# Mutating a minibinder against ribosomal protein uS4

The target was small ribosomal subunit protein uS4 from Pseudomonadota: MLSDYGKQLREKQKLRRIYGVLERQFENYYAEAARHKGSTGEDLLKLLESRLDNVVYRMGFGISRAESRQLVRHNAVLINGKRVNIPSCQVRPSDVIEIATPAREQLRIKAALEAAAQRGIPEWLDVDVKVMKGTFKNVPDRSDLPAEINESLVVALYSK

The starting design was a 63-residue minibinder: LSDARLRELLAFMQKVIDEVERARAERRASGDGDDDLYDEDDDEDFLDAARNYMAWLRRLLAQ

Predicted starting complex, target first:
Amino acid sequence: MLSDYGKQLREKQKLRRIYGVLERQFENYYAEAARHKGSTGEDLLKLLESRLDNVVYRMGFGISRAESRQLVRHNAVLINGKRVNIPSCQVRPSDVIEIATPAREQLRIKAALEAAAQRGIPEWLDVDVKVMKGTFKNVPDRSDLPAEINESLVVALYSK
Amino acid sequence: LSDARLRELLAFMQKVIDEVERARAERRASGDGDDDLYDEDDDEDFLDAARNYMAWLRRLLAQ
């Protein structure tokens, strides 16, 4: 049986694994979220969801977040027409994300888009799969995110 | 999803997996990897995710 601390730690490690984020980066996201008035847990999730590698995944260009991170690192991704190879880059509302022209022929990206079509594209994104281009319309609300994530456990872990 | 569409998706995903593995095998045989966008670990990450997705499609096909 897990203790309260053990459950809290497990939930933090789960979020780190989901988003592919190192401990130091995760702590920085918590600290930033804690500066905001309102729900620290929800603001933490919003910071994680705004990562470029995650947005690329959500738009369907990578079959997993790990694949999406590699697309970003290998310069296959543009933000507003400029190459950005930083997976942690914070995407802002109205930013346009697209796959760079040389990368558009990759079967791996086409496979990812097929999988995404079955899963559905999140409502806070607008994606044109033909030109491999999407718009980050807004930061998702907590109700848009999986209910099984228990961000309050992560906040409890850090709040001492 | 219809059964016909599920089978079509499974066939497409298998084609993509085969192409990724074929390209990886050609790189190993030739020793030429200087123009590869993905390395060996990236190939494994893709293949794992693709196989997991195919397993999910097969479960849907089985009901």

The site on the target had two parts. One comprised the loop residues Ile63 and Ser64 and the helical Ala66, Glu67, Arg69 and Gln70. The other was a helical stretch from Leu107 to Gln118. The binder's first helix lay along that stretch, while its second reached both parts.

All structures and binding effects here are computed predictions, not measurements. Each mutant was made from the best design so far, called the template. Residues numbered 63 or higher below are the target's, and lower numbers are the binder's.

## L9Y, V16F, L37A and D43Y

In the starting binder, Leu9 rested on the target's Glu114 and Gln118, and Val16 on Leu107 and Ala111. Leu37 touched His74 and hydrogen-bonded to it through the backbone, while Asp43 formed a salt bridge with Arg108.

Together, these mutations were predicted to yield a looser binder. No reliable pose emerged, perhaps because the new aromatic rings crowded the interface or because the salt bridge was gone.

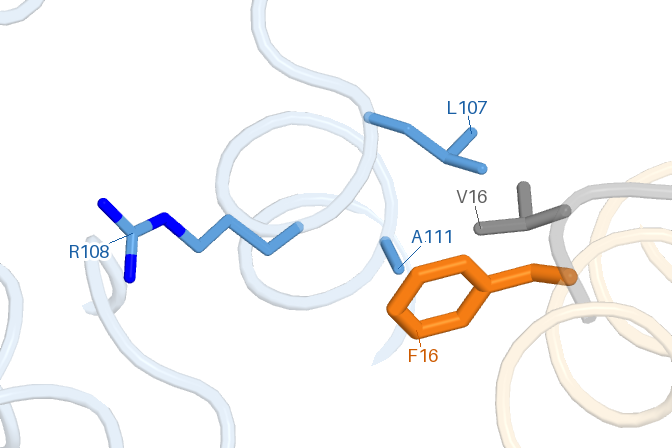
V16F beside the target's Leu107, Arg108 and Ala111, with the old side chain gray, the new one orange and target residues blue. Here and below, any dashes link polar atoms that lie close in one sampled model; some don't hold up in repeat predictions, and the text doesn't count them.

## E19Q and D42V

Both mutations removed a negative charge. The binder's Glu19 had lain against the target's Leu107, and Asp42 against Gln70.

In the model, the pair appeared highly beneficial to binding and became the template. Gln19 only grazed Leu107, but Val42 settled against Ala66, Glu67 and Gln70. Valine plausibly suited a spot beside alanine's methyl group, where aspartate could have been repelled by Glu67, though its share of the gain was not isolated.

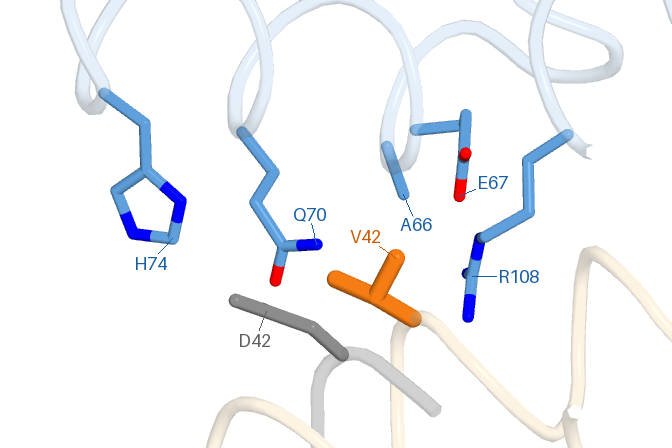
D42V with the target's Ala66, Glu67, Gln70, His74 and Arg108.

## L9I and V16I

In this template, Leu9 touched the target's Glu114, and Val16 sat among Leu107, Arg108 and Ala111.

The change to isoleucines seemed to hurt predicted binding badly. Ile9 kept its contact, but Ile16 lost Arg108 and Val42 lost Gln70. An extra carbon at position 16 may have nudged the binder outward, although these small shifts hardly explained so large a drop.

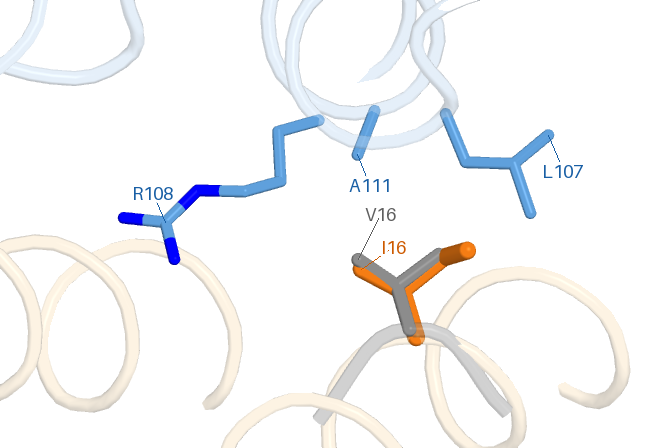
V16I with the target's Leu107, Arg108 and Ala111.

## M13W, V42E, F46Y and W56Q

The binder's Met13 covered the target's Ala111, and Trp56 met Gln118. Val42 touched Ala66, Glu67 and Gln70, while Phe46 lay against Ile63, Arg108 and Ala111.

This set was expected to yield a far looser binder, and it could not be placed with confidence. Returning an acid to the neighborhood of Glu67 was one possible cause, as was adding a hydroxyl near the nonpolar Ile63.

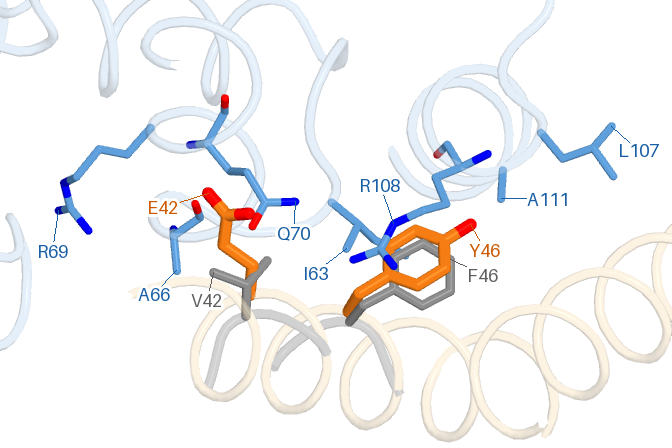
F46Y and V42E overlaid on the template's pose, near the target's Ile63, Ala66, Gln70 and Arg108.

## A49I and Y53F

Ala49 touched the target's Ile63. Tyr53 lay along Glu114, Ala115 and Gln118 and hydrogen-bonded to the backbone of Glu114.

These mutations appeared beneficial to computed binding and were carried forward. Ile49 still met Ile63, and Phe53 kept the ring's contacts without the hydrogen bond. The larger side chain at 49 may have covered Ile63 more fully, and the ring at 53 probably mattered more than its hydroxyl.

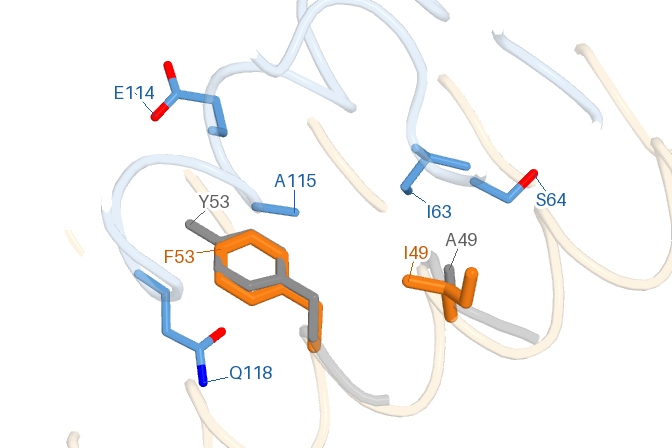
Y53F and A49I with the target's Ile63, Ser64, Glu114, Ala115 and Gln118.

## D39A, D41E, D45E and L60R

These binder positions were peripheral. Asp39 brushed the target's Gln70, Asp45 brushed Ser64 and Ala66, and neither Asp41 nor Leu60 had a lasting contact.

The change seemed to help predicted binding, and this mutant became the template. Glu45 now rested on Ser64, and Tyr38 gained a hydrogen bond to the backbone of Ala66, while Leu37 left His74 and Phe46 left Ala111. Alanine and glutamate favor helices more than aspartate does, so a steadier second helix may have contributed.

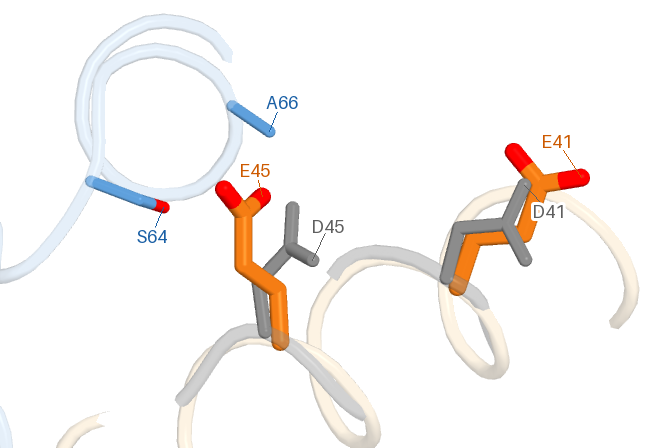
D45E and D41E with the target's Ser64 and Ala66.

## F46M and F53Y

The binder's Phe46 spanned the target's Ile63 and Arg108, while Phe53 covered Glu114, Ala115 and Gln118.

Applied to the template, the pair yielded a much looser binder in the prediction, with no dependable pose. Tyrosine at 53 had been compatible with earlier poses, so suspicion fell on methionine, which lacks phenylalanine's rigid, flat face.

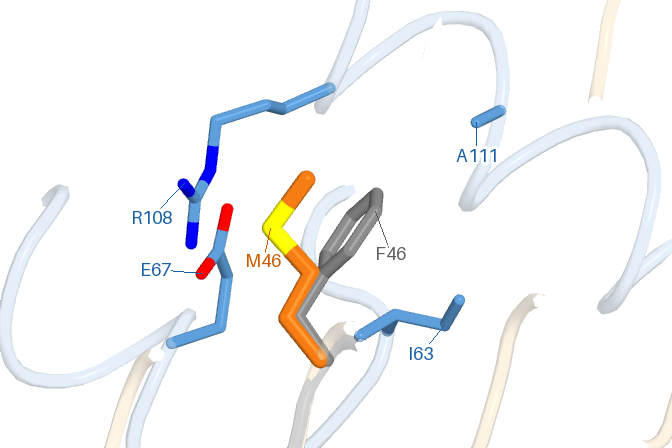
F46M overlaid on the template's pose, with the target's Ile63, Glu67, Arg108 and Ala111.

## V42P and E45D

Val42 sat against the target's Ala66 and Glu67, and Glu45 against Ser64.

The mutations appeared detrimental to modelled binding. Pro42 touched Ala66 and Gln70, and Asp45 still reached Ser64. New contacts formed at binder positions 41, 46 and 49, but Tyr38 lost its hydrogen bond and Lys15 slipped off the target's Leu107. Both new residues are poor helix formers and may have distorted this segment.

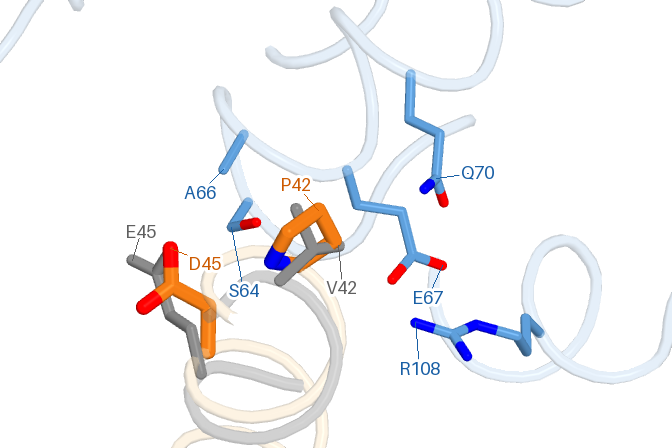
V42P and E45D with the target's Ser64, Ala66, Glu67, Gln70 and Arg108.

## L1F and F12L

The binder's Leu1 only skimmed the target's Gln118, whereas Phe12 lay on Lys110 and Ala111.

This change seemed to hurt in the calculation. Phe1 made proper contact with Gln118, but Leu12 merely grazed Leu107, Lys110, Ala111 and Glu114. A better contact at the chain's tip probably could not replace a ring covering the target's helix.

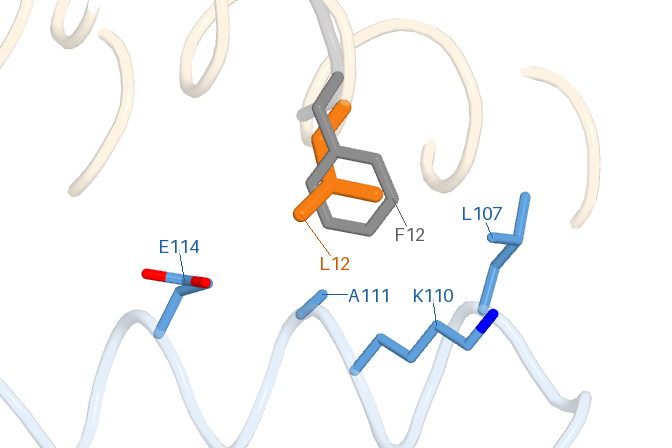
F12L with the target's Leu107, Lys110, Ala111 and Glu114.

## R5D and F53Y

The binder's Arg5 formed a salt bridge with the target's Glu114, which Phe53 also touched, along with Ala115 and Gln118.

These mutations were predicted to yield a looser binder. Tyr53 regained its hydrogen bond to the Glu114 backbone and Tyr38 picked up Gln70, but Asp5 made no sustained contact. The broken salt bridge was a likely cost, though the tyrosine could have shared the blame.

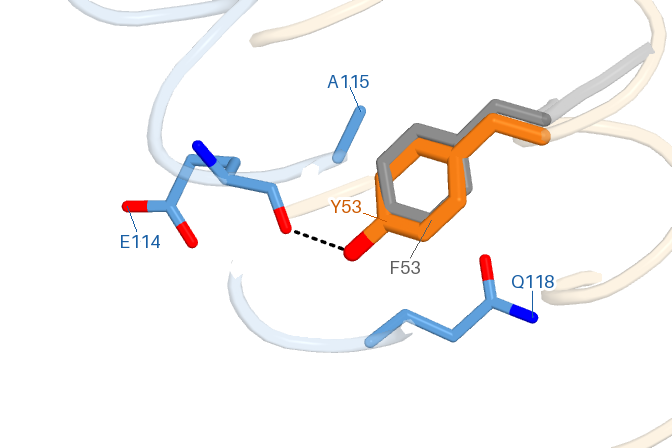
F53Y with the target's Glu114, Ala115 and Gln118.

## V16T, D36E, A39D and V42D

Val16 touched the target's Leu107 and Ala111, and Val42 touched Ala66 and Glu67. Ala39 brushed Gln70, while Asp36 had no regular partner.

The set appeared severely detrimental to predicted binding and left the pose uncertain. It made both valine positions polar and added negative charge near Glu67, either of which could have undermined the interface.

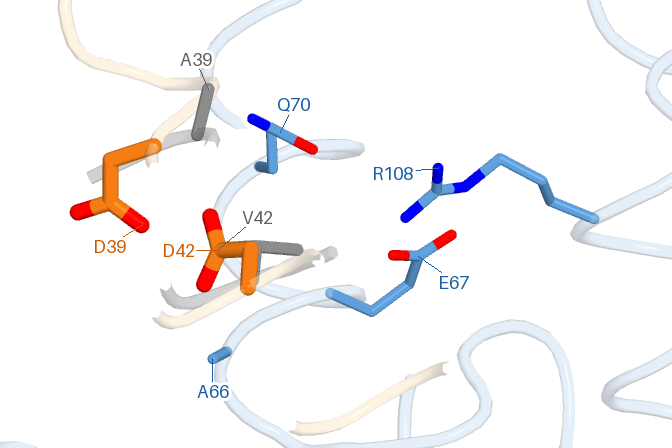
V42D and A39D overlaid on the template's pose, with the target's Ala66, Glu67, Gln70 and Arg108.

## R5E and F46L

Arg5 paired with the target's Glu114, and Phe46 rested on Ile63 and Arg108.

The change seemed to hurt greatly, and the prediction gave no trustworthy pose. Reversing the charge at position 5 had left a pose intact in the R5D mutant, which suggested that losing the ring at 46 was the larger problem.

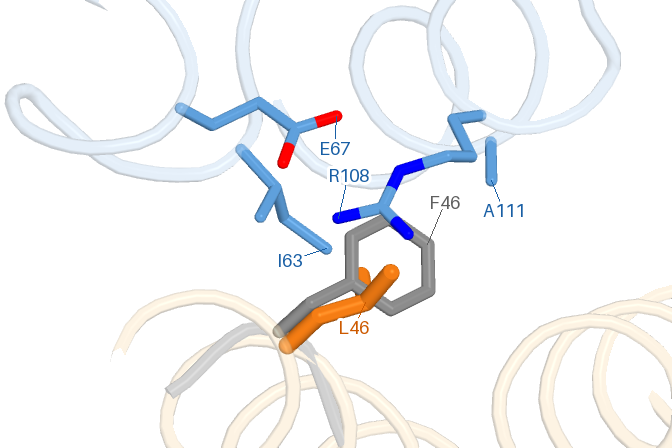
F46L overlaid on the template's pose, with the target's Ile63, Glu67, Arg108 and Ala111.

## F46I and A50S

Phe46 bridged the target's Ile63 and Arg108, and the binder's nearby Ala50 lightly touched Ile63.

This pair was computed to yield a far looser binder with no settled position. Branched isoleucine probably could not span the same gap, and serine brought a polar group toward a nonpolar patch.

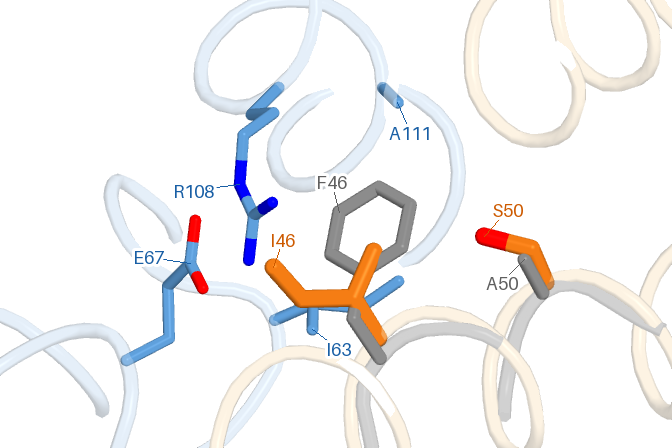
F46I and A50S overlaid on the template's pose, with the target's Ile63, Glu67, Arg108 and Ala111.

## A39G and D43I

Ala39 made glancing contact with the target's Gln70, while Asp43 held the salt bridge to Arg108.

The mutations appeared strongly detrimental to modelled binding. Neither new residue kept a steady contact, Tyr38 lost its hydrogen bond, and Val42 lost Glu67. Isoleucine could not balance the arginine's charge, and flexible glycine may have loosened the helix.

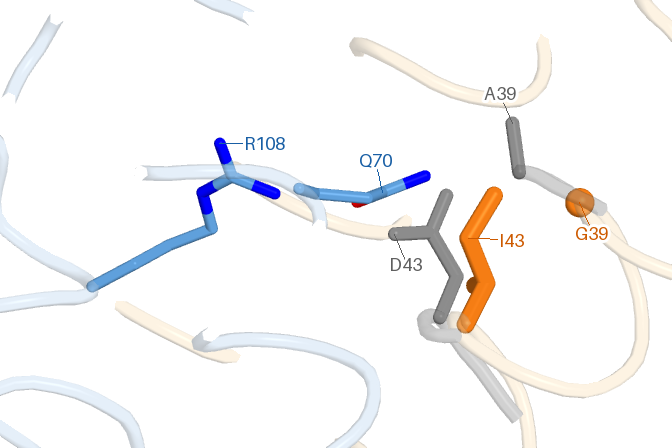
D43I and A39G with the target's Gln70 and Arg108.

## F46L and F53I

Both mutations replaced a binder ring with an aliphatic side chain. Phe46 had touched the target's Ile63 and Arg108, and Phe53 had touched Glu114, Ala115 and Gln118.

The change seemed to hurt predicted binding sharply, and no convincing pose remained. Hydrophobicity alone was apparently insufficient at one or both positions.

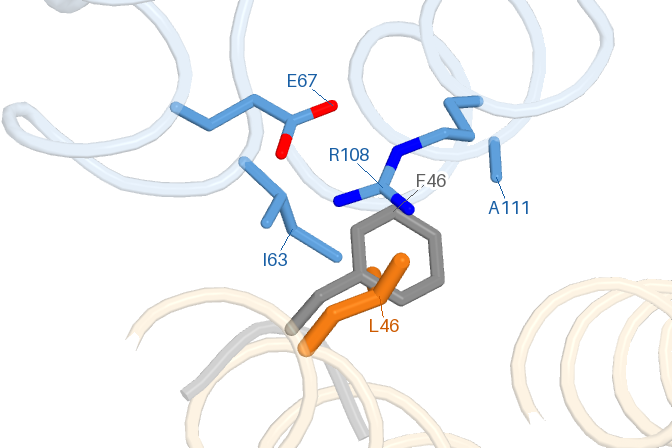
F46L overlaid on the template's pose, with the target's Ile63, Glu67, Arg108 and Ala111.

## L9Y and Y38R

Leu9 leaned on the target's Glu114, and Tyr38 hydrogen-bonded to the backbone of Ala66.

Together these were expected to yield a much looser binder. Arg38 landed near the target's Arg69, where like charges would repel. Tyr9 still touched Glu114, but Arg5 lost its salt bridge to that residue, possibly displaced by the bulkier ring.

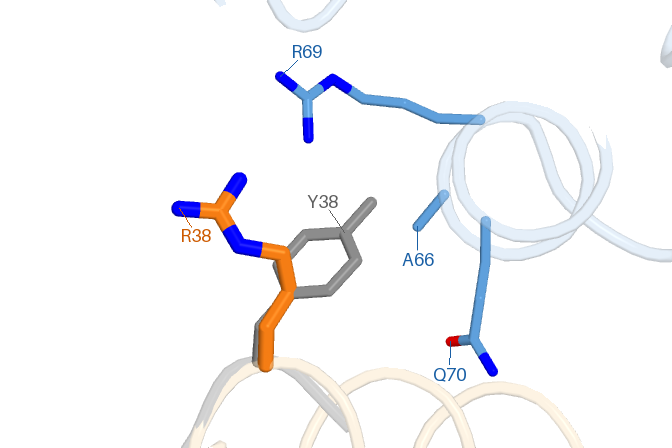
Y38R with the target's Ala66, Arg69 and Gln70.

## Y38W and V42D

Both binder residues met the target's Ala66: Tyr38 through its hydrogen bond, and Val42 by nonpolar contact that extended to Glu67.

The pair appeared very detrimental to computed binding, leaving the binder's placement unresolved. Tryptophan lacks tyrosine's hydroxyl, and aspartate again put an acid beside Glu67, so both were plausible causes.

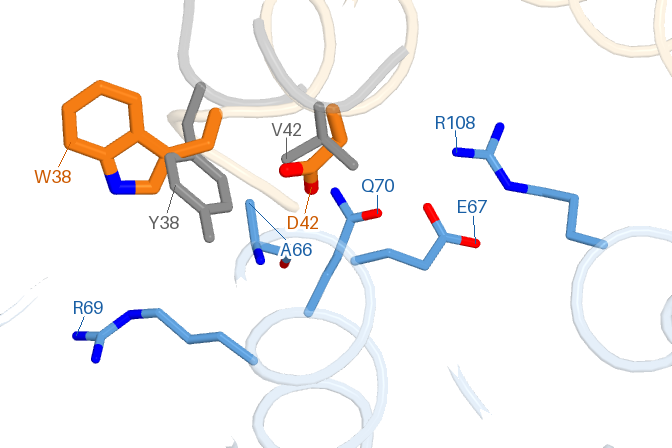
V42D and Y38W overlaid on the template's pose, with the target's Ala66, Glu67, Arg69, Gln70 and Arg108.

## L9T and E45L

Leu9 touched the target's Glu114, and Glu45 touched Ser64.

This change seemed to do essentially nothing to predicted binding, so the template stayed. Both new residues kept those contacts. Phe12 gained Leu107 as Lys15 lost it, Phe46 gained Ala111, and Ile49 gained Ser64. Either both positions tolerated the swaps or their effects cancelled.

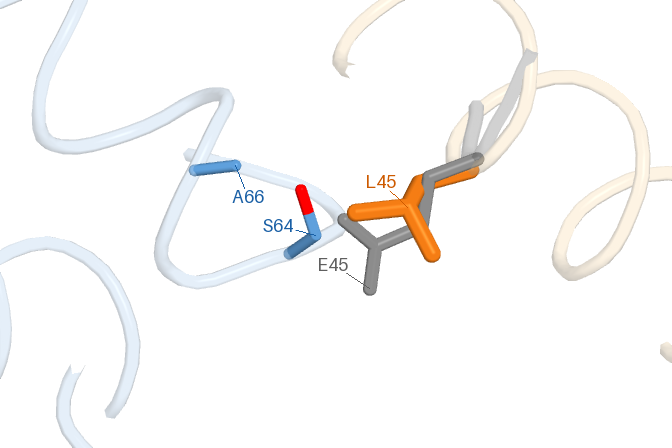
E45L with the target's Ser64 and Ala66.

## F12L and F46V

Phe12 covered the target's Lys110 and Ala111, and Phe46 covered Ile63 and Arg108.

These mutations were predicted to yield a far looser binder, without a credible pose. The earlier mutant carrying F12L had kept its pose, so the small valine at 46 was the likelier cause of the collapse.

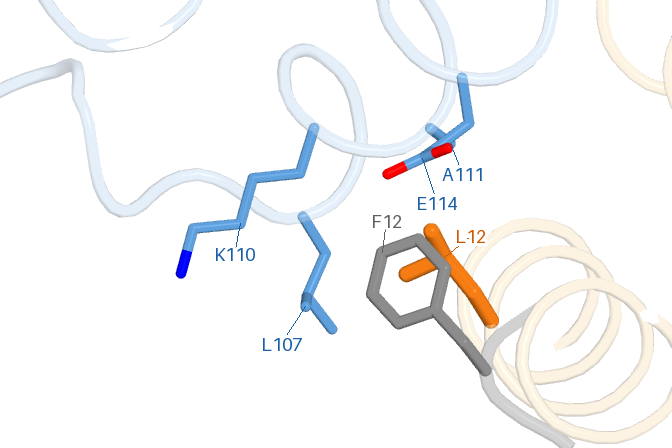
F12L with the target's Leu107, Lys110, Ala111 and Glu114.

## The final design

The best design carried E19Q, D39A, D41E, D42V, D45E, A49I, Y53F and L60R. It had a confidently modelled interface and was predicted to bind far better than the start.

Its sequence was: LSDARLRELLAFMQKVIDQVERARAERRASGDGDDDLYAEEVDEEFLDIARNFMAWLRRRLAQ

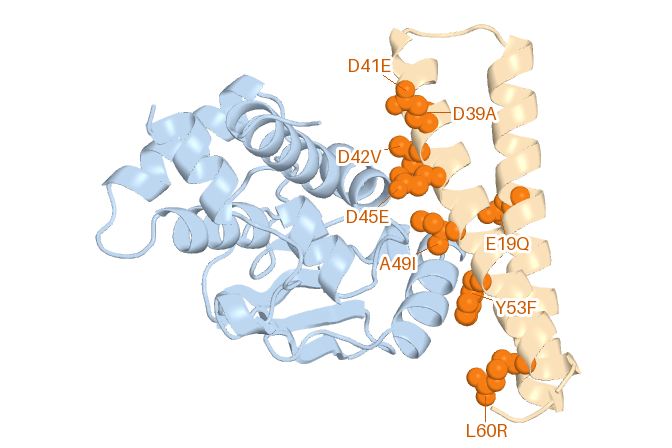
The final complex, with the target pale blue, the binder pale orange and side chains that differ from the start as orange spheres.

## What this target wants from a binder

Every mutant combined several mutations, so preferences at single positions remain inferences.

On the second helix, the predictions favored phenylalanine at 46, between the target's Ile63 and Arg108; every mutant replacing it lost its pose. They also favored valine at 42 against Ala66 and Glu67, isoleucine at 49 against Ile63, and an aromatic ring at 53 over Ala115, with Trp56 nearby on Gln118. On the first helix, they favored phenylalanine at 12 and compact, nonpolar valine at 16, which joined Met13 around the target's Ala111.

Among polar contacts, the predictions favored keeping the salt bridges from Arg5 to the target's Glu114 and from Asp43 to Arg108, along with the hydrogen bond from Tyr38 to the Ala66 backbone. Position 45 looked more forgiving, as did 9, though mutants with tyrosine or isoleucine there fared worse.

The predictions argued against acids at 5 or 42, a positive charge at 38, smaller side chains in place of the interface rings, and proline or glycine in the part of the second helix facing Ala66 and Gln70.